Nanobody mutants against an Aeromonas regulator

The target was a regulator from Aeromonas, or possibly one domain of it.

Target sequence: MSANNITIKIATIATPFETYCSEHRVAKGTARKMLHDGRLTAMPRNKANDNIMINMVAETVKAVESANLKNVVIVVG

Starting nanobody, numbered sequentially along the chain: QVQLQESGGGLVQAGGSLRLSCAASGNISSNGTMGWYRQAPGKEREFVAAIYSRRILAYADSVKGRFTISRDNAKNTVYLQMNSLKPEDTAVYYCASDYGEYWGQGTQVTVSS

Predicted starting complex, target first:
């Protein structure tokens, strides 16, 4: 059809674990299992920030792939 | 074990271009996510770009249109073409894989006025 770039804008690269769970209605125990088995992706860890931060780019990519969308550009910020 | 090796950093004048490379070795999937982060002095590390496949790309808004991420799956290497460089792009650039589980040592990019 047209040029085949889909642009998805997301506000932030990272969301705190508890915020993610509440906004997505996922029990904390379930979300922890998903982190352990790779179904949910966290941001890189460093000593200055011990809190778990969910990688929203990674979660968006997974959604894009499961929806079989092609030629997607994600813009953060 | 996965090892990441960045190269291509250096000193460049504003308006110039640089191409960063990140070669991955070890037991990493060729379709794994690879990306770039940067950290300027006194600032937190920030996202720059990532590639999951040749058809799904991600960019920070501040670099979209100037930077291009690409991947050579045969070489397990990811590139960051940086055009129209600004002094604000000065930072240590880090390659990351598997959504940041593995990091390189960083390569310095310095953009002078």
């Amino acid at each position: 059809m047209s040029a085949n770039n889909i642009t998805i804008k997301i506000a932030t690269i990272a969301t705190p674990f508890e915020t993610y769970c509440s906004e997505h209605r996922v029990a904390k125990g379930t979300a922890r299992k998903m982190l352990h088995d790779g179904r949910l992706t966290a941001m890189p860890r460093n000593k200055a920030n011990d809190n778990i931060m969910i990688n929203m780019v990674a979660e968006t990519v997974k959604a894009v792939e499961s929806a079989n969308l092609k030629n997607v550009v994600i813009v953060v910020g | 074990q996965v090892q990441l090796q960045e190269s291509g950093g250096g000193l460049v004048q504003a308006g110039g271009s640089l191409r960063l490379s990140c070669a991955a070795s070890g037991n990493i999937s060729s379709n794994g996510t690879m990306g770039w982060y940067r950290q300027a002095p006194g600032k937190e590390r920030e996202f720059v770009a990532a590639i999951y496949s040749r058809r799904i790309l991600a960019y920070a808004d501040s670099v979209k249109g100037r930077f291009t991420i690409s991947r050579d799956n045969a070489k397990n290497t990811v590139y960051l073409q940086m055009n129209s460089l600004k002094p604000e792009d000065t930072a240590v650039y880090y390659c990351a894989s598997d959504y940041g589980e593995y990091w390189g040592q960083g390569t310095q990019v310095t953009v002078s006025s």

All structures and binding effects described here were computed, and none was measured at the bench.

The first mutant changed R to I at position 55, in the nanobody's CDR2, and greatly underperformed the starting design in silico. R55 had lain against target K70 and N71 and formed a backbone hydrogen bond with V72. Isoleucine removed a positive charge near K70, yet no reliable binding pose emerged.

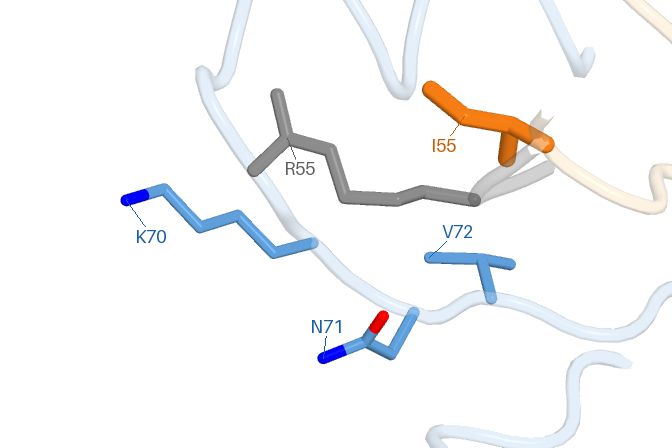
R to I at position 55, overlaid on the earlier pose near target K70, N71 and V72, with the old side chain gray, the new one orange and the target blue. Throughout, dashed lines are the polar contacts of just the one model drawn; the description keeps to bonds found in a majority of the models.

With R to L at position 55, predicted binding was much weaker than at the start, and the complex could not be modelled with confidence. Since both aliphatic replacements fared alike, a long polar side chain may suit this spot despite the neighboring lysine.

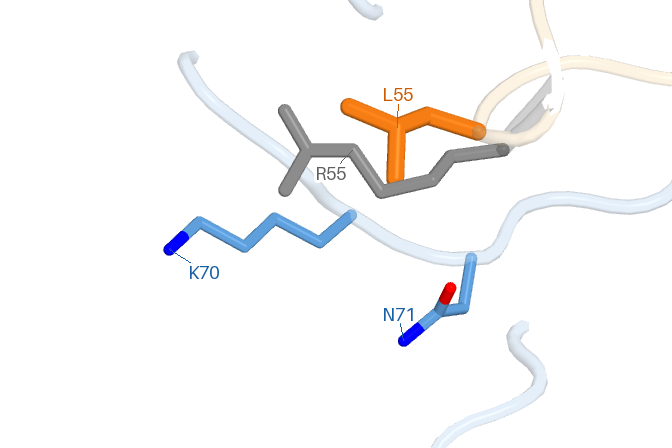
R to L at position 55, overlaid on the earlier pose beside target K70 and N71.

Changing L to Y at position 57 in CDR2 was computed to be highly unfavorable. The backbone of binder L57 had hydrogen bonded to target V72 and I74, as in paired β-strands. The mutant had no dependable pose, so any conflict between the ring and that pairing remained conjecture.

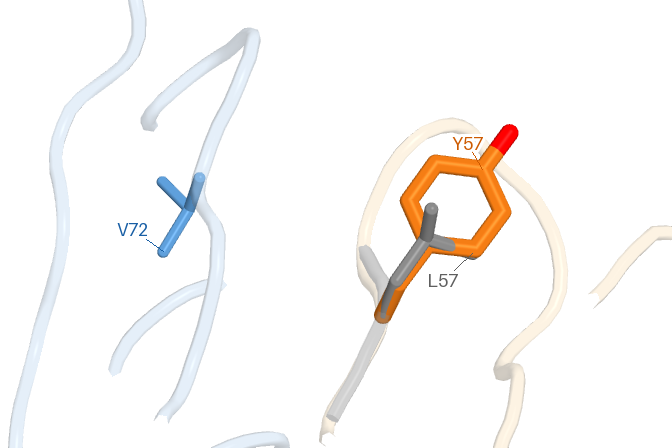
L to Y at position 57, with target V72.

The mutation Y to S at position 52 in CDR2 outperformed the starting design in silico and became the best design so far. Tyrosine had rested on target V61, whereas serine donated a hydrogen bond to E65 on the same helix. Binder R54 gained contact with E65 and binder Y99 with target V57, while binder R55 and L57 lost their backbone bonds to V72. The small hydroxyl side chain probably let the loop settle more favorably against the helix.

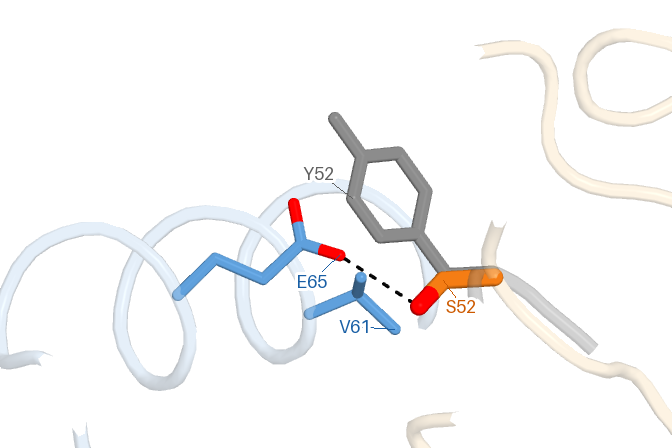
Y to S at position 52, with target V61 and E65.

On the S52 design, Y to A at position 59 in CDR2 made the modelled interaction weaker. Alanine kept the backbone hydrogen bonds to target I74 and V76 but gave up tyrosine's contact with V73, and binder D61 lost touch with target G77. A methyl group may have been too little to support this stretch of paired strand.

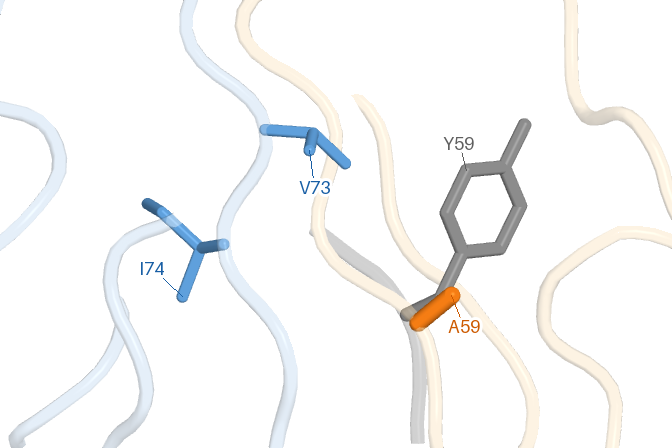
Y to A at position 59, with target V73 and I74.

Replacing I with Y at position 56 in CDR2 was expected to hurt badly. Isoleucine had nestled against target V61, V64 and E65, and with tyrosine the binder's placement became uncertain. The ring was plausibly too large for the space beside the helix.

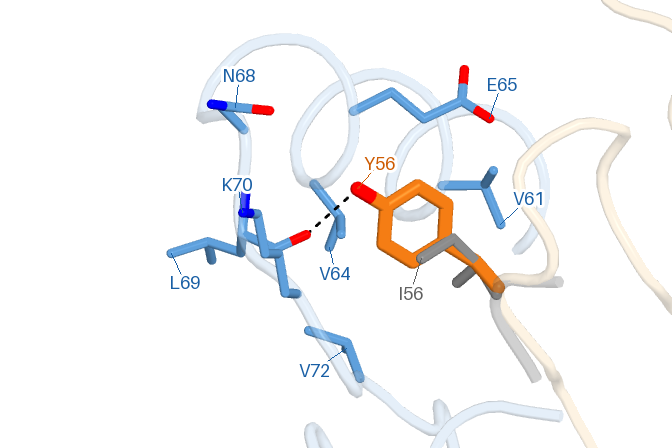
I to Y at position 56, with target V61, V64, E65 and nearby residues.

The mutant with Y to W at position 59 fell far short of the best design so far in silico. It yielded no trustworthy pose in which to look for tyrosine's former contacts with target V73, I74 and V76. The broader indole may not have fitted alongside the strand.

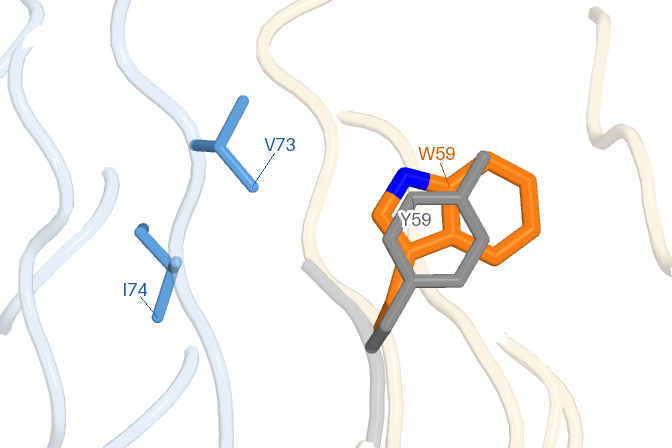
Y to W at position 59, with target V73 and I74.

Predicted binding became much weaker with S to F at position 52. Phenylalanine could not replace serine's hydrogen bond to target E65, and no convincing complex was found. Bulk alone was an incomplete explanation, because the starting design had docked with tyrosine here.

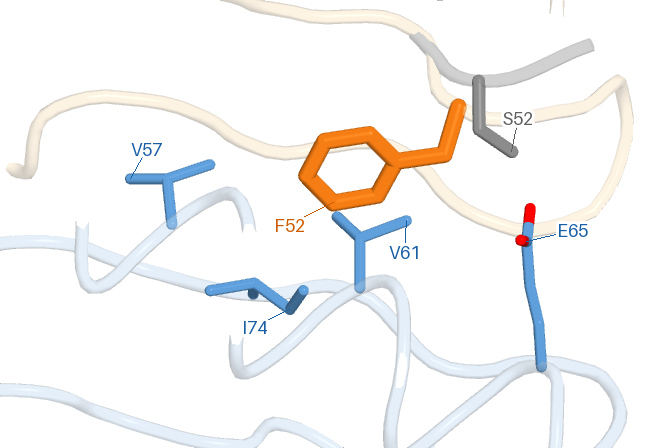
S to F at position 52, overlaid on the earlier pose among target V57, V61, E65 and I74.

Changing Y to L at position 59 left predicted binding about the same, and tyrosine was kept. Leucine preserved the backbone bonds to target I74 and V76 without touching V73. That contact therefore seemed dispensable, and its loss could not by itself explain the alanine result.

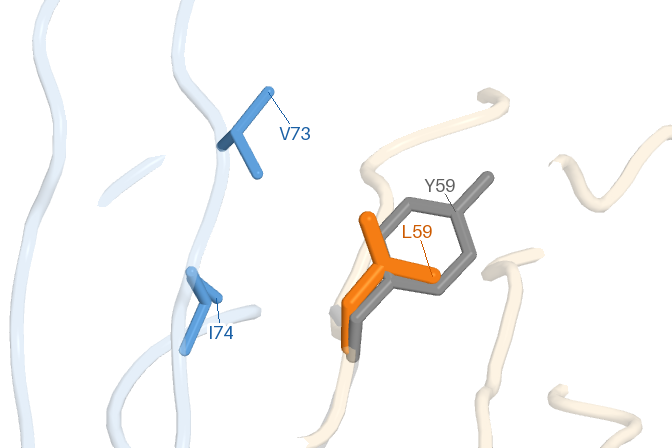
Y to L at position 59, with target V73 and I74.

The mutation Y to F at position 59 was also computed to be neutral and was not adopted. Phenylalanine reproduced both the packing on target V73 and the backbone bonds, suggesting that the tyrosine hydroxyl contributed little.

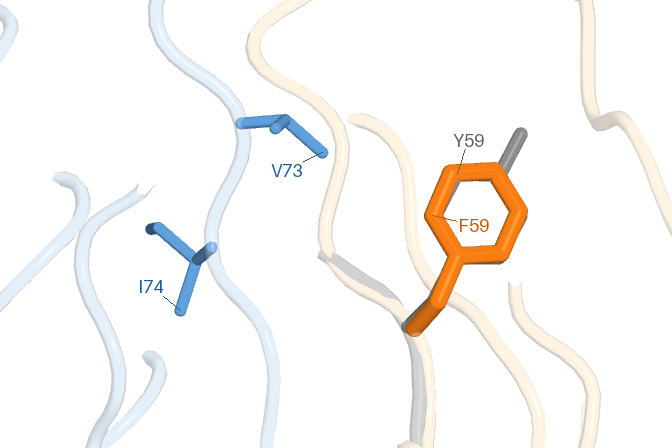
Y to F at position 59, with target V73 and I74.

Combining S to Y at position 52 with L to I at position 57 was computed to be strongly unfavorable. The serine that bonded to target E65 was gone, and no pose was reliable enough to show whether position 57 still paired with I74. This mutant differed from the starting design, which had docked, only by I57, hinting that a β-branched residue was poorly tolerated there.

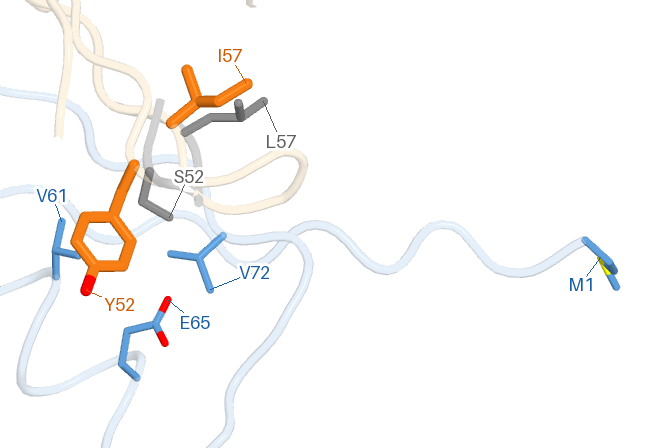
S to Y at position 52 and L to I at position 57, with target M1, V61, E65 and V72.

The next mutant paired I to T at position 56 with G to W at position 100, in CDR3. The modelled interaction got stronger, and both mutations entered the best design so far. Threonine kept isoleucine's contact with target V61, gave up V64 and hydrogen bonded to E65. Glycine had only grazed target P44, whereas tryptophan covered M43, P44 and V57, while binder Y99 lost contact with target N55 and V57. This mutant alone could not separate the new polar bond from the added nonpolar packing.

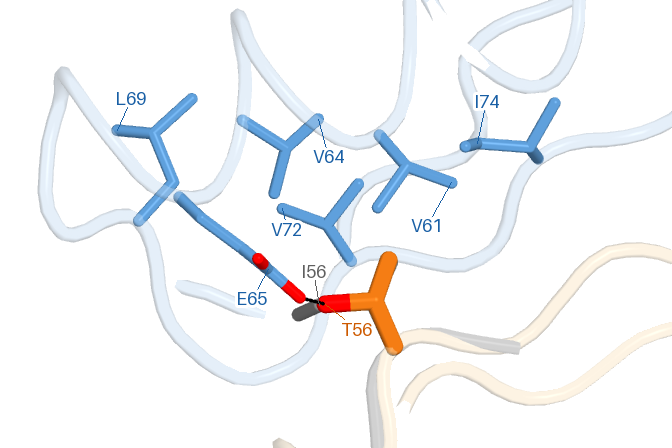
I to T at position 56, with target V61, V64, E65, L69, V72 and I74.

In that new background, L to W at position 57 underperformed by a wide margin in silico. Tryptophan retained leucine's backbone bond to target I74, restored the one to V72 and touched N71. These added contacts did not explain the decline, although tyrosine had also fared poorly here.

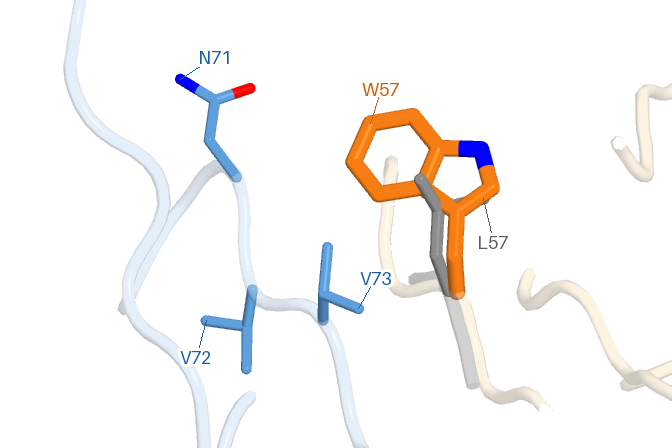
L to W at position 57, with target N71, V72 and V73.

Changing A to V at position 58 in CDR2 was expected to help, and this mutant became the best design so far. Binder A58 had touched only target I74, while valine reached target V57 as well. Its extra methyl groups probably filled nonpolar space between the target's strand and helix, and valine is generally well suited to β-strands.

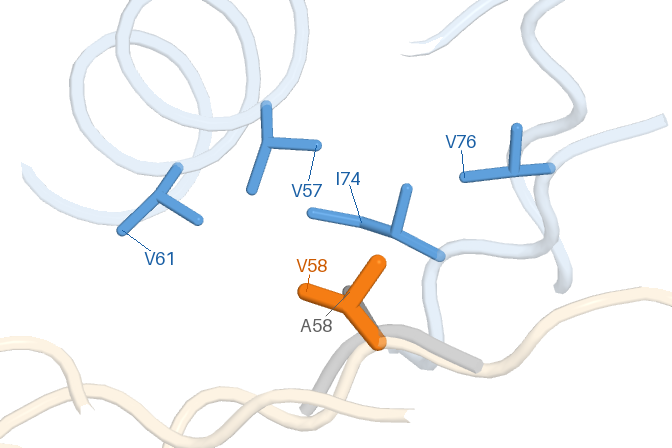
A to V at position 58, with target V57, V61, I74 and V76.

Together, S to T at position 52 and Y to E at position 59 made predicted binding far weaker. Threonine kept the hydrogen bond to target E65 and added contact with V61, while glutamate kept tyrosine's packing on V73 and its backbone bonds. Binder L57 gained contact with V73, but binder T56 lost target V61 and binder K64 lost target V75. A charge beside the nonpolar strand or crowding at the helix could have been responsible, and neither mutation was tested alone.

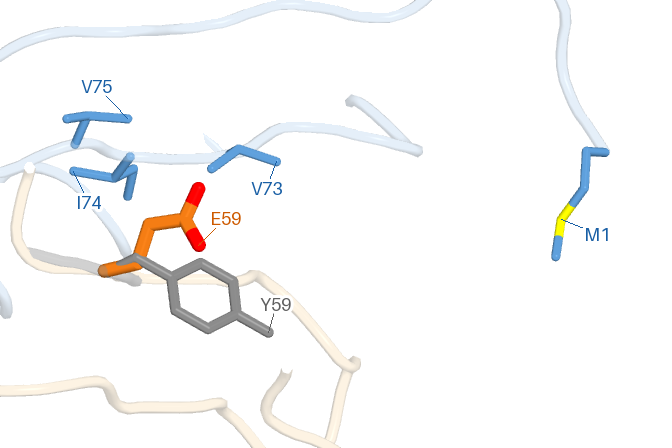
Y to E at position 59, with target M1, V73, I74 and V75.

The modelled interaction weakened sharply with V to E at position 58. The binder shifted, and in place of valine's contacts with target V57 and I74, glutamate met target K47 and hydrogen bonded to the backbone of A48. Binder W100 left M43 and P44, and binder D61 left G77. The nonpolar site apparently could not accommodate a carboxylate.

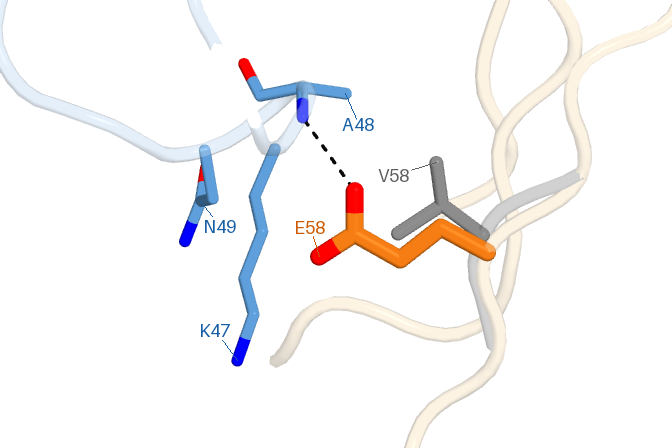
V to E at position 58, with the earlier binder overlaid on the new pose near target K47, A48 and N49.

Replacing T with D at position 56 was computed to be very unfavorable. Threonine's contact with target V61 and its hydrogen bond to E65 both disappeared. Aspartate instead put a negative charge against E65, making repulsion the likely cause.

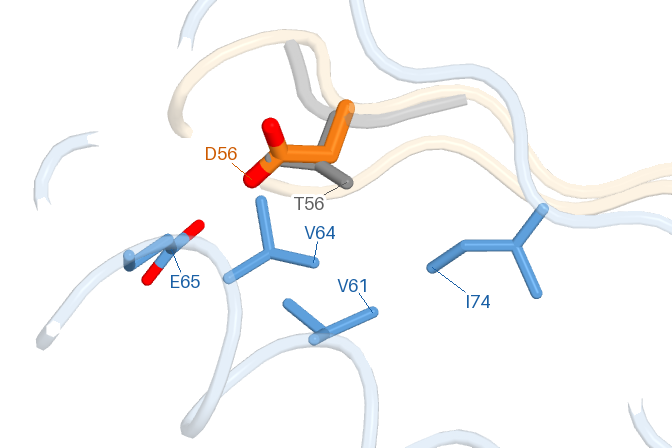
T to D at position 56, with target V61, V64, E65 and I74.

Reverting W to G at position 100 made no clear difference in silico, and tryptophan stayed. The packing on target M43, P44 and V57 shrank to a faint touch on P44. Binder Y99 regained target N55, and binder Y37 lost target I13. Tryptophan thus seemed to add little in this background, suggesting that T56 had supplied most of their joint gain.

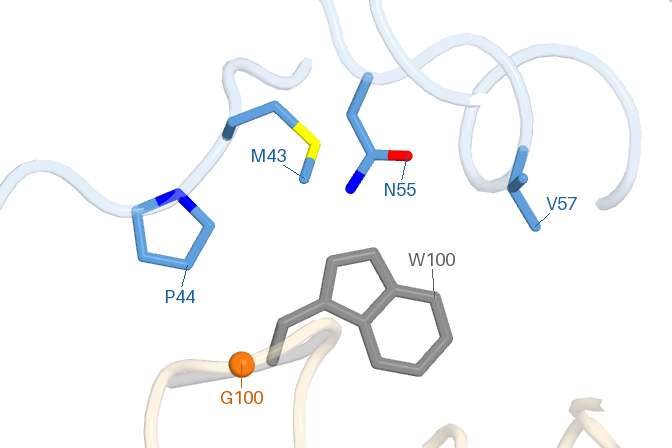
W to G at position 100, with target M43, P44, N55 and V57.

A mutant with S to K at position 52 and L to Y at position 57 greatly underperformed the best design so far in silico. Lysine might in principle have replaced serine as a partner for target E65, but no credible pose showed this or the backbone bond to I74. Y57 had already been damaging alone, so lysine's own effect remained unknown.

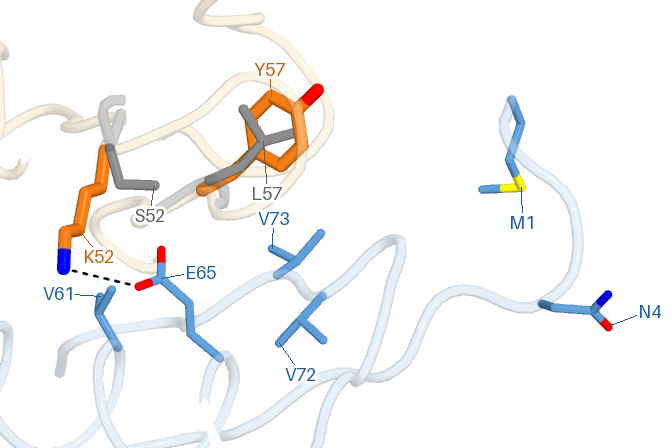
S to K at position 52 and L to Y at position 57, with target M1, N4, V61, E65, V72 and V73.

The best design overall carried S52, T56, V58 and W100. Its interface was modelled with confidence, and its predicted binding was far stronger than that of the starting nanobody.

Final sequence: QVQLQESGGGLVQAGGSLRLSCAASGNISSNGTMGWYRQAPGKEREFVAAISSRRTLVYADSVKGRFTISRDNAKNTVYLQMNSLKPEDTAVYYCASDYWEYWGQGTQVTVSS

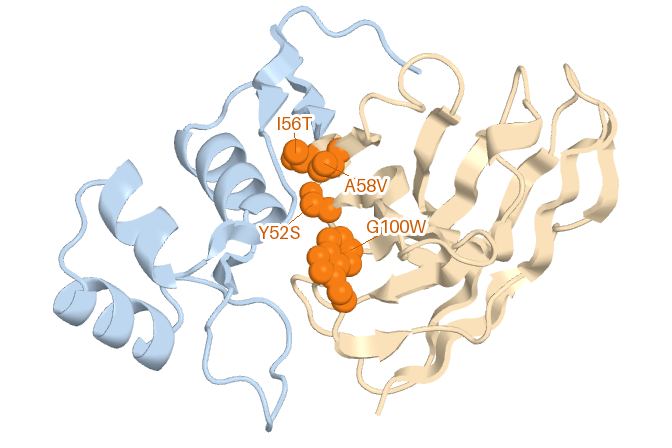
The whole final complex, with the target pale blue, the binder pale orange and the side chains that differ from the start as orange spheres.

For this target, the predictions favored a binder that pairs its backbone with the strand at target I74 and V76, through binder L57, Y59 and D61. Framework residues flanked this pairing, with binder Y37 and F47 on target I13 and binder K64 on target V75. Beside the target helix, the preferred side chains were small hydroxyl donors to E65, namely serine at binder position 52 and threonine at 56. Position 58 favored a compact hydrophobic residue, valine, against target V57 and I74. Position 59 accepted tyrosine, phenylalanine or leucine, while arginine at 55 and leucine at 57 were best left alone. In CDR3, Y99 lay on target V57 and A58, and the large side chain at 100 appeared optional.

The predictions argued against acidic residues at binder positions 56 and 58, aromatic rings at 52, 56 and 57, isoleucine or leucine at 55, and alanine or tryptophan at 59.